Reading the interface of a minibinder for a Uma2 family endonuclease

The binder covers a patch of a bacterial Uma2 family endonuclease where helices lie beside strands and loops, presenting hydrophobic side chains among charged ones. All structures and binding effects here are computed, and only experiments could confirm them.

Target sequence: MPHPEAPLPQHRLSADDYHKMGEAGIFDHADRVELIEGRLIDMAPIGSDHAGQLNAVLNRAFARLALVSPQNPIRLSEHSEPQPDFAILRLRADFYRTSHPQPSDVLLVIEVADTSIRHDREVKIPLYARHGIPEVWLLDLHNTRWRGAVSCRQ

Starting binder, 90 residues: MYESVEIEFEVEAPPDELRILEFGSGYRPARRALARWLKERGFSDDDILEIIVEVTAALLELRPADRLRITVRVRDGRLRIRITAERRRR

Modelled complex:
């Protein structure tokens, strides 16, 4: 994040720039990088032992109704393309092979938070809301009473 | 006019019970009330998440409605959730 005491204008990377960087091999294959308001943000690894189980539960529940998209980018704007842990997308005949999902294709975003809860709550959830994502769940793995509370936004 | 979806789960045998939750068109309050009801009956957070995922899928299948009714029935070790969407005639 830029510091408030850096008055020079900073160039905002576009989603096309971001994809060119990925195609050019700039990002380590093991690293997940997302574009947020023109900035490249390193993503924490998914740290939940239950991520595979959640994927199975989601695919079972949404089988004929929607597509479950794990860890794939969603272009929200020219300058923002996050990679949610899961997105529930409207069915589309090409399975989004010919073009990336748009906000209007998204029925639900699910972020599974471990070490990134503050970023998810303070940056990503408001970002999704501003771009018309109709519902966002933040599953908090650090809730010691129980695994993450279901948080429905919008 | 009524349209409904029904979901069933196997549960450890709590006493037989019937609960009816009624809401306007707002399904988020309905899901929250269901989750709280399940928590009060001792369901684990993992089970509640799975149930809420299935309920969310069912709600997406139903069209917007003037009224939503969620009927929760526990009988013979089975939890059955019926979601009914009521619409005004046009």
């Amino acid at each position: 994040m830029p510091h408030p005491e850096a008055p020079l204008p900073q160039h905002r990377l576009s989603a096309d720039d971001y994809h060119k960087m990925g195609e050019a091999g700039i990002f380590d294959h093991a690293d997940r990088v997302e574009l947020i308001e023109g900035r490249l943000i390193d993503m924490a690894p998914i740290g939940s032992d239950h991520a595979g189980q959640l994927n199975a539960v989601l695919n079972r529940a949404f089988a004929r109704l929607a597509l479950v998209s794990p860890q794939n980018p969603i272009r929200l704007s020219e300058h923002s393309e996050p990679q949610p842990d899961f997105a529930i997308l409207r069915l589309r005949a090409d399975f989004y092979r010919t073009s990336h999902p748009q906000p209007s294709d998204v029925l639900l975003v699910i972020e599974v938070a471990d070490t990134s809860i503050r970023h998810d709550r303070e940056v990503k959830i408001p970002l999704y809301a501003r771009h018309g994502i109709p519902e966002v769940w933040l599953l908090d793995l650090h809730n010691t009473r129980w695994r993450g509370a279901v948080s429905c936004r919008q | 006019m009524y349209e409904s979806v029904e979901i069933e789960f196997e549960v450890e045998a709590p006493p037989d019970e019937l609960r009816i939750l009624e809401f306007g068109s707002g399904y988020r309050p309905a899901r929250r009330a269901l989750a709280r009801w399940l928590k009060e009956r001792g369901f684990s957070d993992d089970d509640i998440l799975e149930i809420i995922v299935e309920v969310t899928a069912a709600l997406l299948e139903l069209r917007p409605a003037d009224r939503l009714r969620i009927t929760v029935r526990v009988r013979d070790g089975r939890l059955r959730i019926r979601i009914t969407a009521e619409r005004r005639r046009r």

Each step makes several swaps in the binder and compares the variant with the parent sequence, the best design so far.

Problem: True or false: the Val53Ala, Glu86Arg variant would outperform the parent sequence.

Solution: False, they are predicted to roughly tie, so the parent stays. In the binder's second helix, Val53 touches target Val57, Leu58 and Trp137; the smaller alanine reaches only Trp137. Strand position 86 makes no lasting contact either way. Elsewhere, binder Asp46 gains a hydrogen bond to target Gln53 and binder Glu54 loses its salt bridge to target Arg60, so the changes may offset each other.

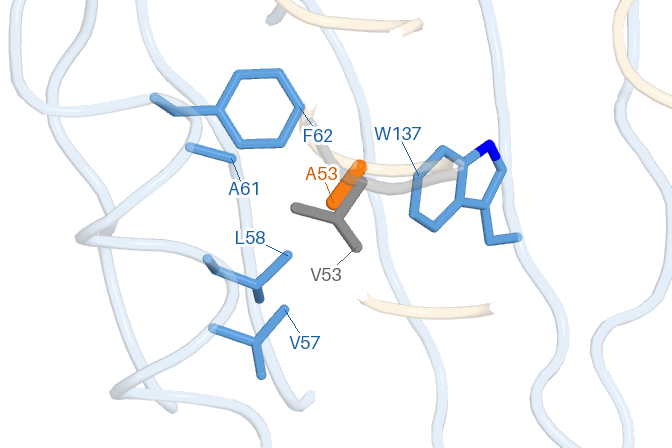
Val53Ala beside target Val57, Leu58 and Trp137, with the old side chain gray, the new one orange and target residues blue. Dashes in these pictures mark polar contacts in a single prediction; some don't hold up in repeat predictions, and the text doesn't count them.

Problem: Would you keep or drop the Arg28Thr, Ile52Phe, Thr56Ala variant?

Solution: Drop it; predicted binding suffers. Arg28, in the first helix, forms a salt bridge with target Glu135 and hydrogen bonds to the backbone of target Pro134 and Arg153. The short threonine keeps none of these. In the second helix, Phe52 only grazes target Trp137, where isoleucine packed, while Ala56 still meets that ring. Either loss could explain the decline.

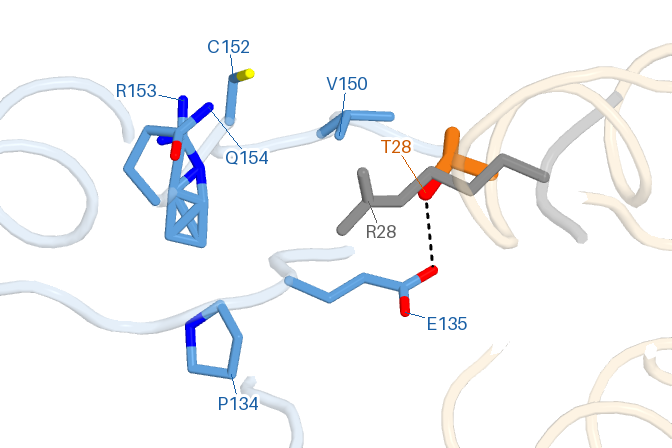
Arg28Thr with target Pro134, Glu135, Arg153 and Gln154.

Problem: Comment on whether Tyr27His, Asp45Val, Glu50Ile and Ala57Val together favour binding.

Solution: They strongly disfavour predicted binding, and no reliable complex emerges. In the parent, loop residue Tyr27 skims target Glu135. Along the second helix, Asp45 rests on target Trp146, Glu50 pairs with target Arg60, and Ala57 fits against target Ala61 and Phe62. Isoleucine cannot form the salt bridge, and valine may crowd position 57.

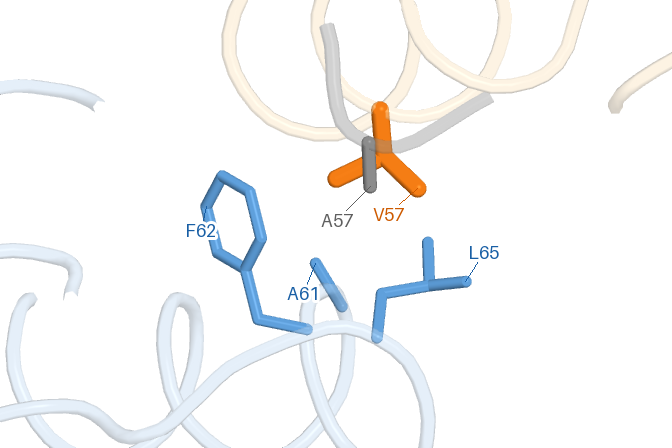
Ala57Val with target Ala61, Phe62 and Leu65.

Problem: Is it true that Arg31Ile with Glu54Gly would leave binding unaffected?

Solution: No, predicted binding drops sharply, leaving the binder's placement uncertain. The swaps remove two salt bridges: Arg31 in the first helix to target Glu135, and Glu54 in the second to target Arg60. Neither replacement carries a charge, and this step alone cannot say which loss matters more.

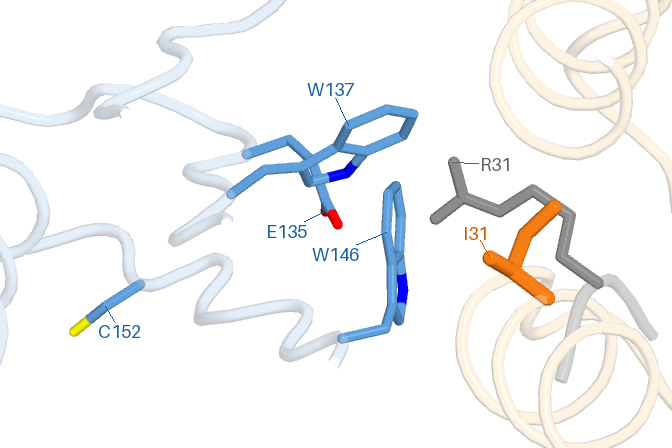
Arg31Ile with target Glu135, Trp137 and Trp146.

Problem: Is complex formation favoured or disfavoured by Arg28Gln, Asp45Asn and Glu54Gly?

Solution: Neither; the prediction hardly moves, and the parent stays. Gln28 trades arginine's polar contacts for packing against target Val150. Asn45 leaves target Trp146 and hydrogen bonds to target Thr144. Gly54 loses the salt bridge and only brushes target Ala61. Since glycine is tolerated here, Arg31Ile becomes the likelier cause of the previous collapse.

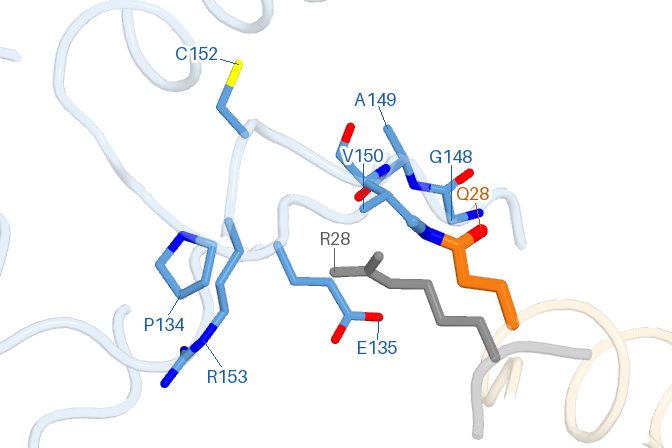
Arg28Gln with target Pro134, Glu135, Val150 and Arg153.

Problem: Does the Tyr27Phe, Arg31Gln, Glu50Ser, Glu61Lys variant lose affinity?

Solution: Yes, predicted affinity falls steeply, with no dependable binding mode. Neutral side chains replace Arg31 and Glu50, which paired with target Glu135 and Arg60, a plausible cause. Tyr27's slight contact and the packing of second-helix Glu61 against target Leu65 may also be disturbed.

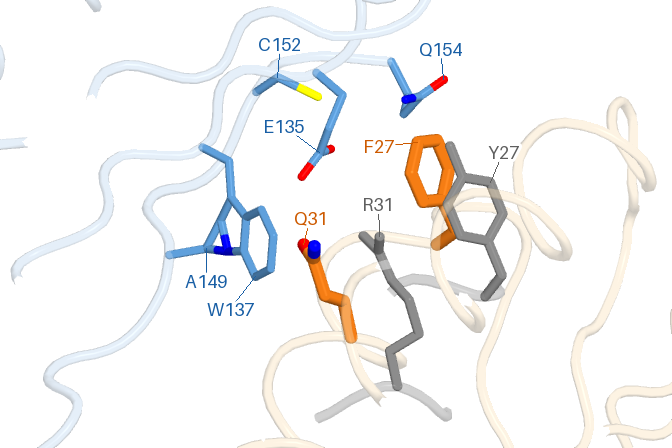
Arg31Gln and Tyr27Phe with target Glu135, Trp137 and Gln154.

Problem: True or false: the Tyr27Lys, Arg28Ile, Glu54Ser, Leu60Ile variant would outperform the parent sequence.

Solution: True, it is predicted to bind better and becomes the parent. Ile28 exchanges arginine's polar network for packing against target Glu135 and Ser151. In the second helix, Ile60 keeps leucine's contact with target Phe62 and adds target Leu107. Lys27 has no lasting contact, and Ser54 gives up the bridge to target Arg60. Better packing seems to outweigh the lost charge pairs, though no single swap can take credit.

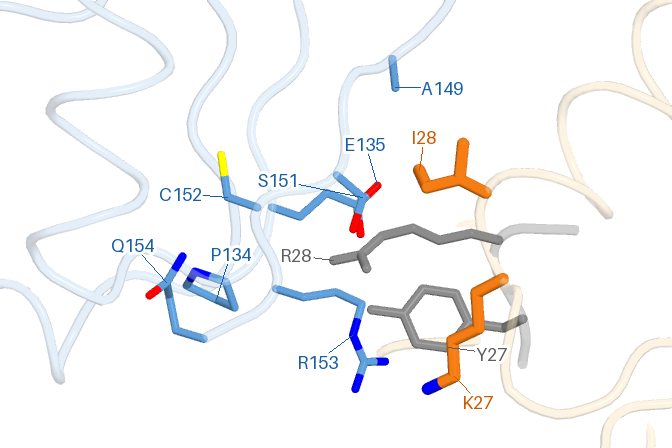
Arg28Ile and Tyr27Lys with target Glu135, Ser151 and Arg153.

Problem: Would you keep or drop the Arg32Asn, Val53Tyr, Ala57Ser variant?

Solution: Drop it; predicted binding suffers badly, and no trustworthy complex forms. First-helix Arg32 reaches the backbone of target Ala149, perhaps too far for asparagine. Tyrosine may overfill Val53's place among target Val57, Leu58 and Trp137, while serine brings a hydroxyl to the nonpolar contact with target Ala61 and Phe62.

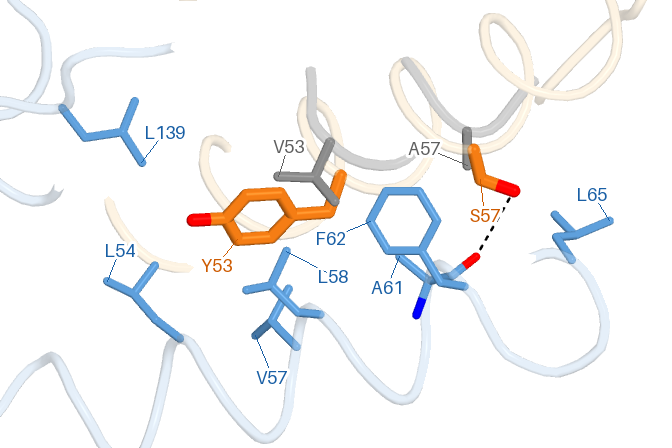
Val53Tyr and Ala57Ser with target Val57, Leu58, Ala61 and Phe62.

Problem: Comment on whether Asp45Glu, Glu50Gln, Ile52Met and Ser54Trp together favour binding.

Solution: They are predicted to make little difference, so the parent stays. Trp54 lies against target Arg60 and Ala61, covering more than serine did. However, Gln50 keeps target Val57 but loses the salt bridge, Met52 trades packing on target Trp146 for a glancing touch of Trp137, and Glu45 loses a faint contact with target Arg145. The binder shifts, and its Ile28 leaves target Glu135. Gains and losses apparently cancel.

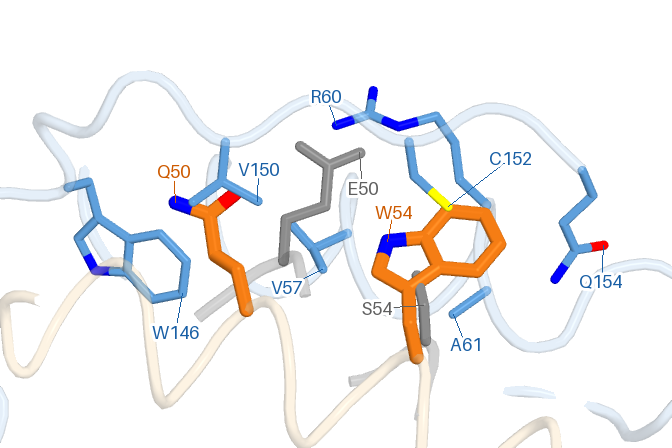
Glu50Gln and Ser54Trp with target Val57, Arg60 and Ala61.

Problem: Is it true that Phe23Arg with Val53Ala would leave binding unaffected?

Solution: No, predicted binding rises, and this becomes the parent. Strand position 23 has no lasting target contact before or after. Ala53 again keeps only target Trp137. Binder Arg31 now meets target Trp146, binder Thr56 meets target Phe62, and binder Asp46 hydrogen bonds to target Thr144, while binder Ala57 leaves target Ala61. Alanine may let the helix settle differently, but it only tied earlier, so any benefit seems to depend on the accompanying sequence.

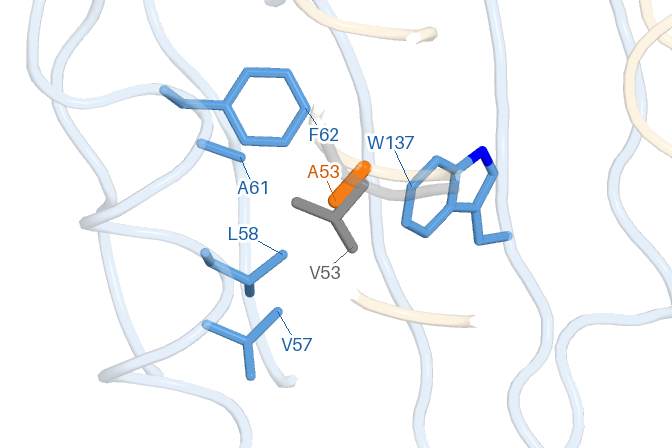
Val53Ala with target Val57, Leu58, Phe62 and Trp137.

Problem: Is complex formation favoured or disfavoured by Ile28Leu, Ile52Leu and Ala53Val?

Solution: Disfavoured in the prediction, so the parent stays. Leu28 touches target Gly148 instead of Glu135, Val150 and Ser151. Leu52 keeps target Trp146 but loses Trp137. Val53 regains its old contacts, yet binder Thr56 leaves target Phe62 and binder Glu61 loses a salt bridge to target Arg64. Leucine and isoleucine differ only in branching, so shape may matter here.

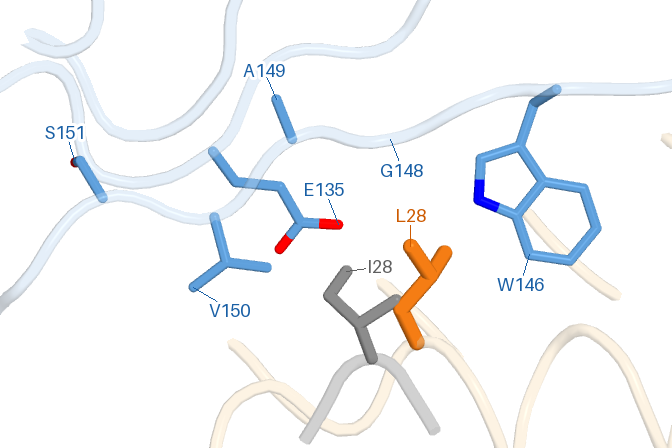
Ile28Leu with target Glu135, Gly148, Val150 and Ser151.

Problem: Does the Arg31Ile, Arg32Gln, Asp45Thr, Leu49Ile variant lose affinity?

Solution: Yes, predicted affinity falls heavily, and the binder finds no convincing position. Both arginines lay against target Trp146, with Arg31 also pairing with target Glu135 and Arg32 bonding to target Ala149. Their loss is a likely cause. In the second helix, Asp45's contact with target Arg145 and Leu49's with target Leu139 and Trp146 may suffer too.

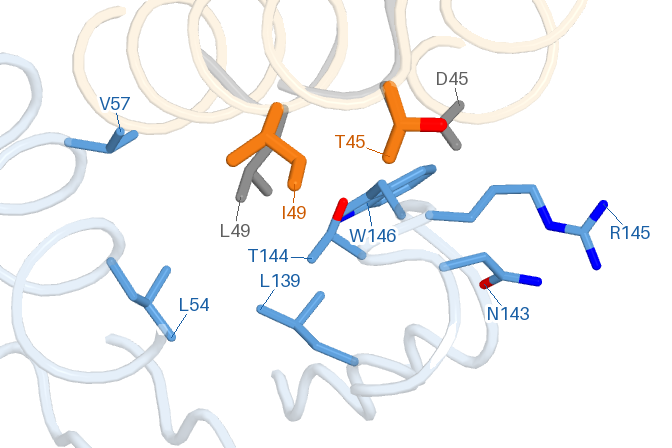
Leu49Ile and Asp45Thr, laid onto the parent's pose, with target Leu139, Arg145 and Trp146.

Problem: True or false: the Ile52Phe, Ala53Pro variant would outperform the parent sequence.

Solution: False, it is predicted to underperform greatly, with no credible complex. Both original residues press on target Trp137, and Ile52 also on Trp146. Proline lacks the backbone hydrogen that a helix needs and may distort this stretch, while phenylalanine may fit poorly against the rings.

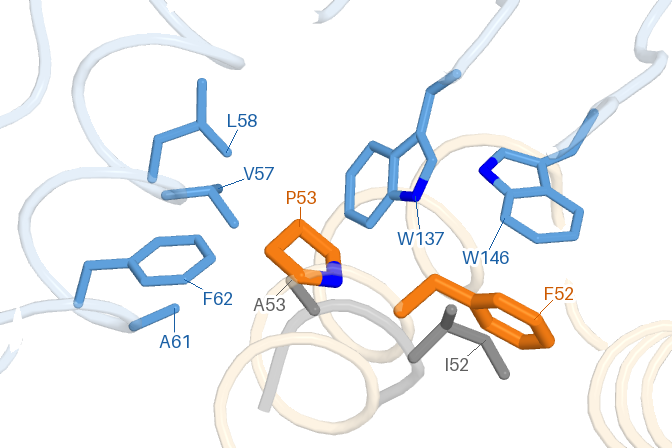
Ala53Pro and Ile52Phe with target Trp137 and Trp146.

Problem: Would you keep or drop the Arg31Lys, Ala35Met, Asp46Asn, Thr56Leu variant?

Solution: Drop it; predicted binding is far weaker and the placement unreliable. Lysine keeps the charge facing target Glu135 but lacks arginine's flat, multiply hydrogen-bonding tip. Larger side chains may crowd first-helix position 35, near target Trp146, and position 56, against target Phe62 and Trp137. Asp46's bond to target Thr144 may change too, so the cause remains open.

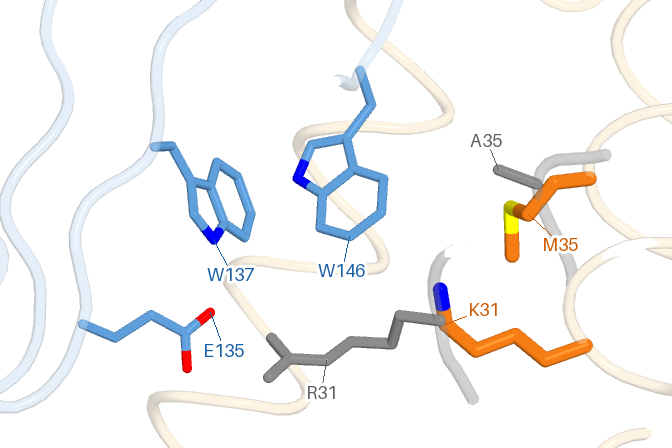
Arg31Lys and Ala35Met, laid onto the parent's pose, with target Glu135, Trp137 and Trp146.

Problem: Comment on whether Arg31Tyr, Arg32Leu and Ile60Met together favour binding.

Solution: They strongly disfavour predicted binding, and no arrangement is modelled with confidence. Tyrosine and leucine could in principle cover target Trp146, but cannot reproduce the salt bridge to target Glu135 and the side-chain bond to target Ala149, respectively. Methionine may also alter Ile60's fit against target Leu107.

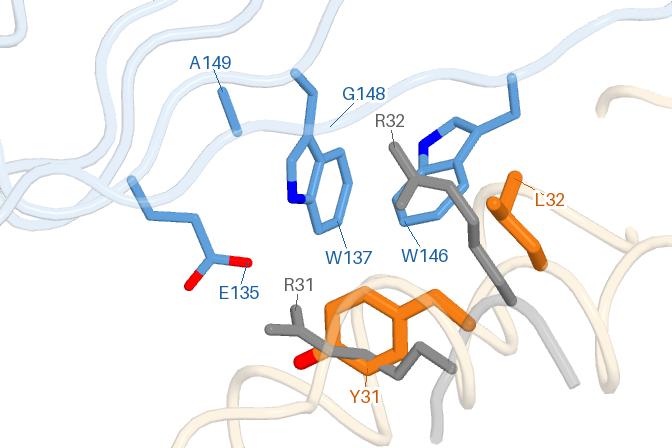
Arg31Tyr and Arg32Leu with target Glu135, Trp146 and Ala149.

Problem: Is it true that Arg32Lys, Asp45Glu and Leu59Met would leave binding unaffected?

Solution: No, predicted binding rises, and the swaps are kept. Lys32 stays against target Trp146 but loses the bond to target Ala149. Glu45 only skims target Asn143, Thr144 and Arg145, whereas aspartate packed on Arg145. Second-helix position 59 has no lasting contact either way. These contacts do not explain the gain.

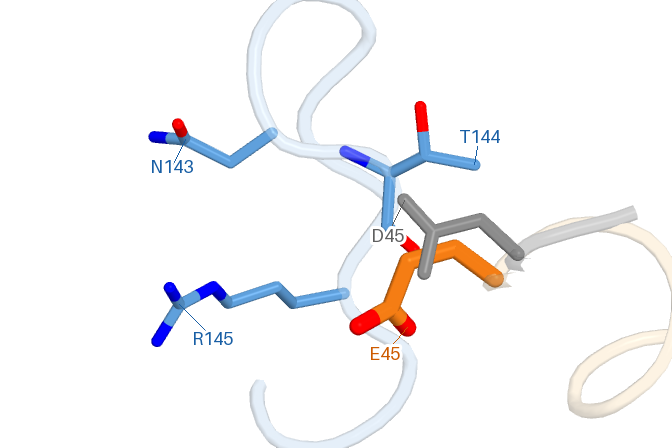
Asp45Glu with target Asn143, Thr144 and Arg145.

This variant is the best overall, with a confidently modelled interface and much better predicted binding than the start. It carries Phe23Arg, Tyr27Lys, Arg28Ile, Arg32Lys, Asp45Glu, Val53Ala, Glu54Ser, Leu59Met and Leu60Ile.

Final binder: MYESVEIEFEVEAPPDELRILERGSGKIPARKALARWLKERGFSEDDILEIIASVTAAMIELRPADRLRITVRVRDGRLRIRITAERRRR

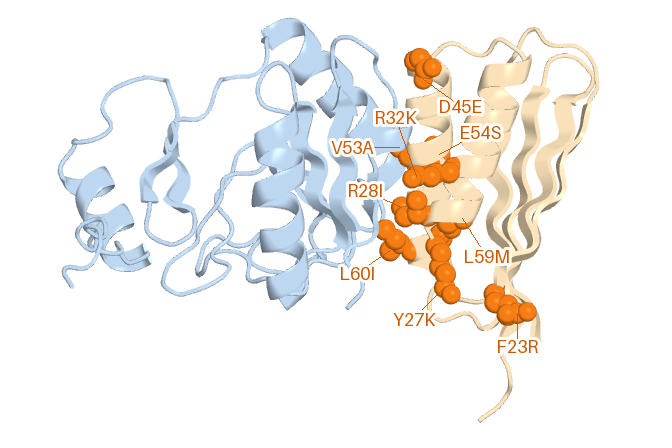
The final complex, with the target pale blue, the binder pale orange and side chains that differ from the start as orange spheres.

On the binder's first helix, the predictions favor arginine at 31, pairing with target Glu135 and lying against Trp146. Every variant replacing it fares far worse, though it is never swapped alone. They also favor isoleucine at 28, against target Val150 and Ser151, and a long, positive side chain at 32, over target Trp146.

On the second helix, they favor a close, largely hydrophobic fit: Leu49 against target Leu139, Ile52 against both target tryptophans, small residues at 53, 56 and 57 facing target Trp137 and Phe62, and Ile60 against target Leu65 and Leu107. Glu50 supplies a salt bridge to target Arg60, while position 54 tolerates very different side chains. Within the limits of grouped swaps, the predictions argue against replacing Arg31, adding bulk at 53, 56 or 57, and putting proline in this helix.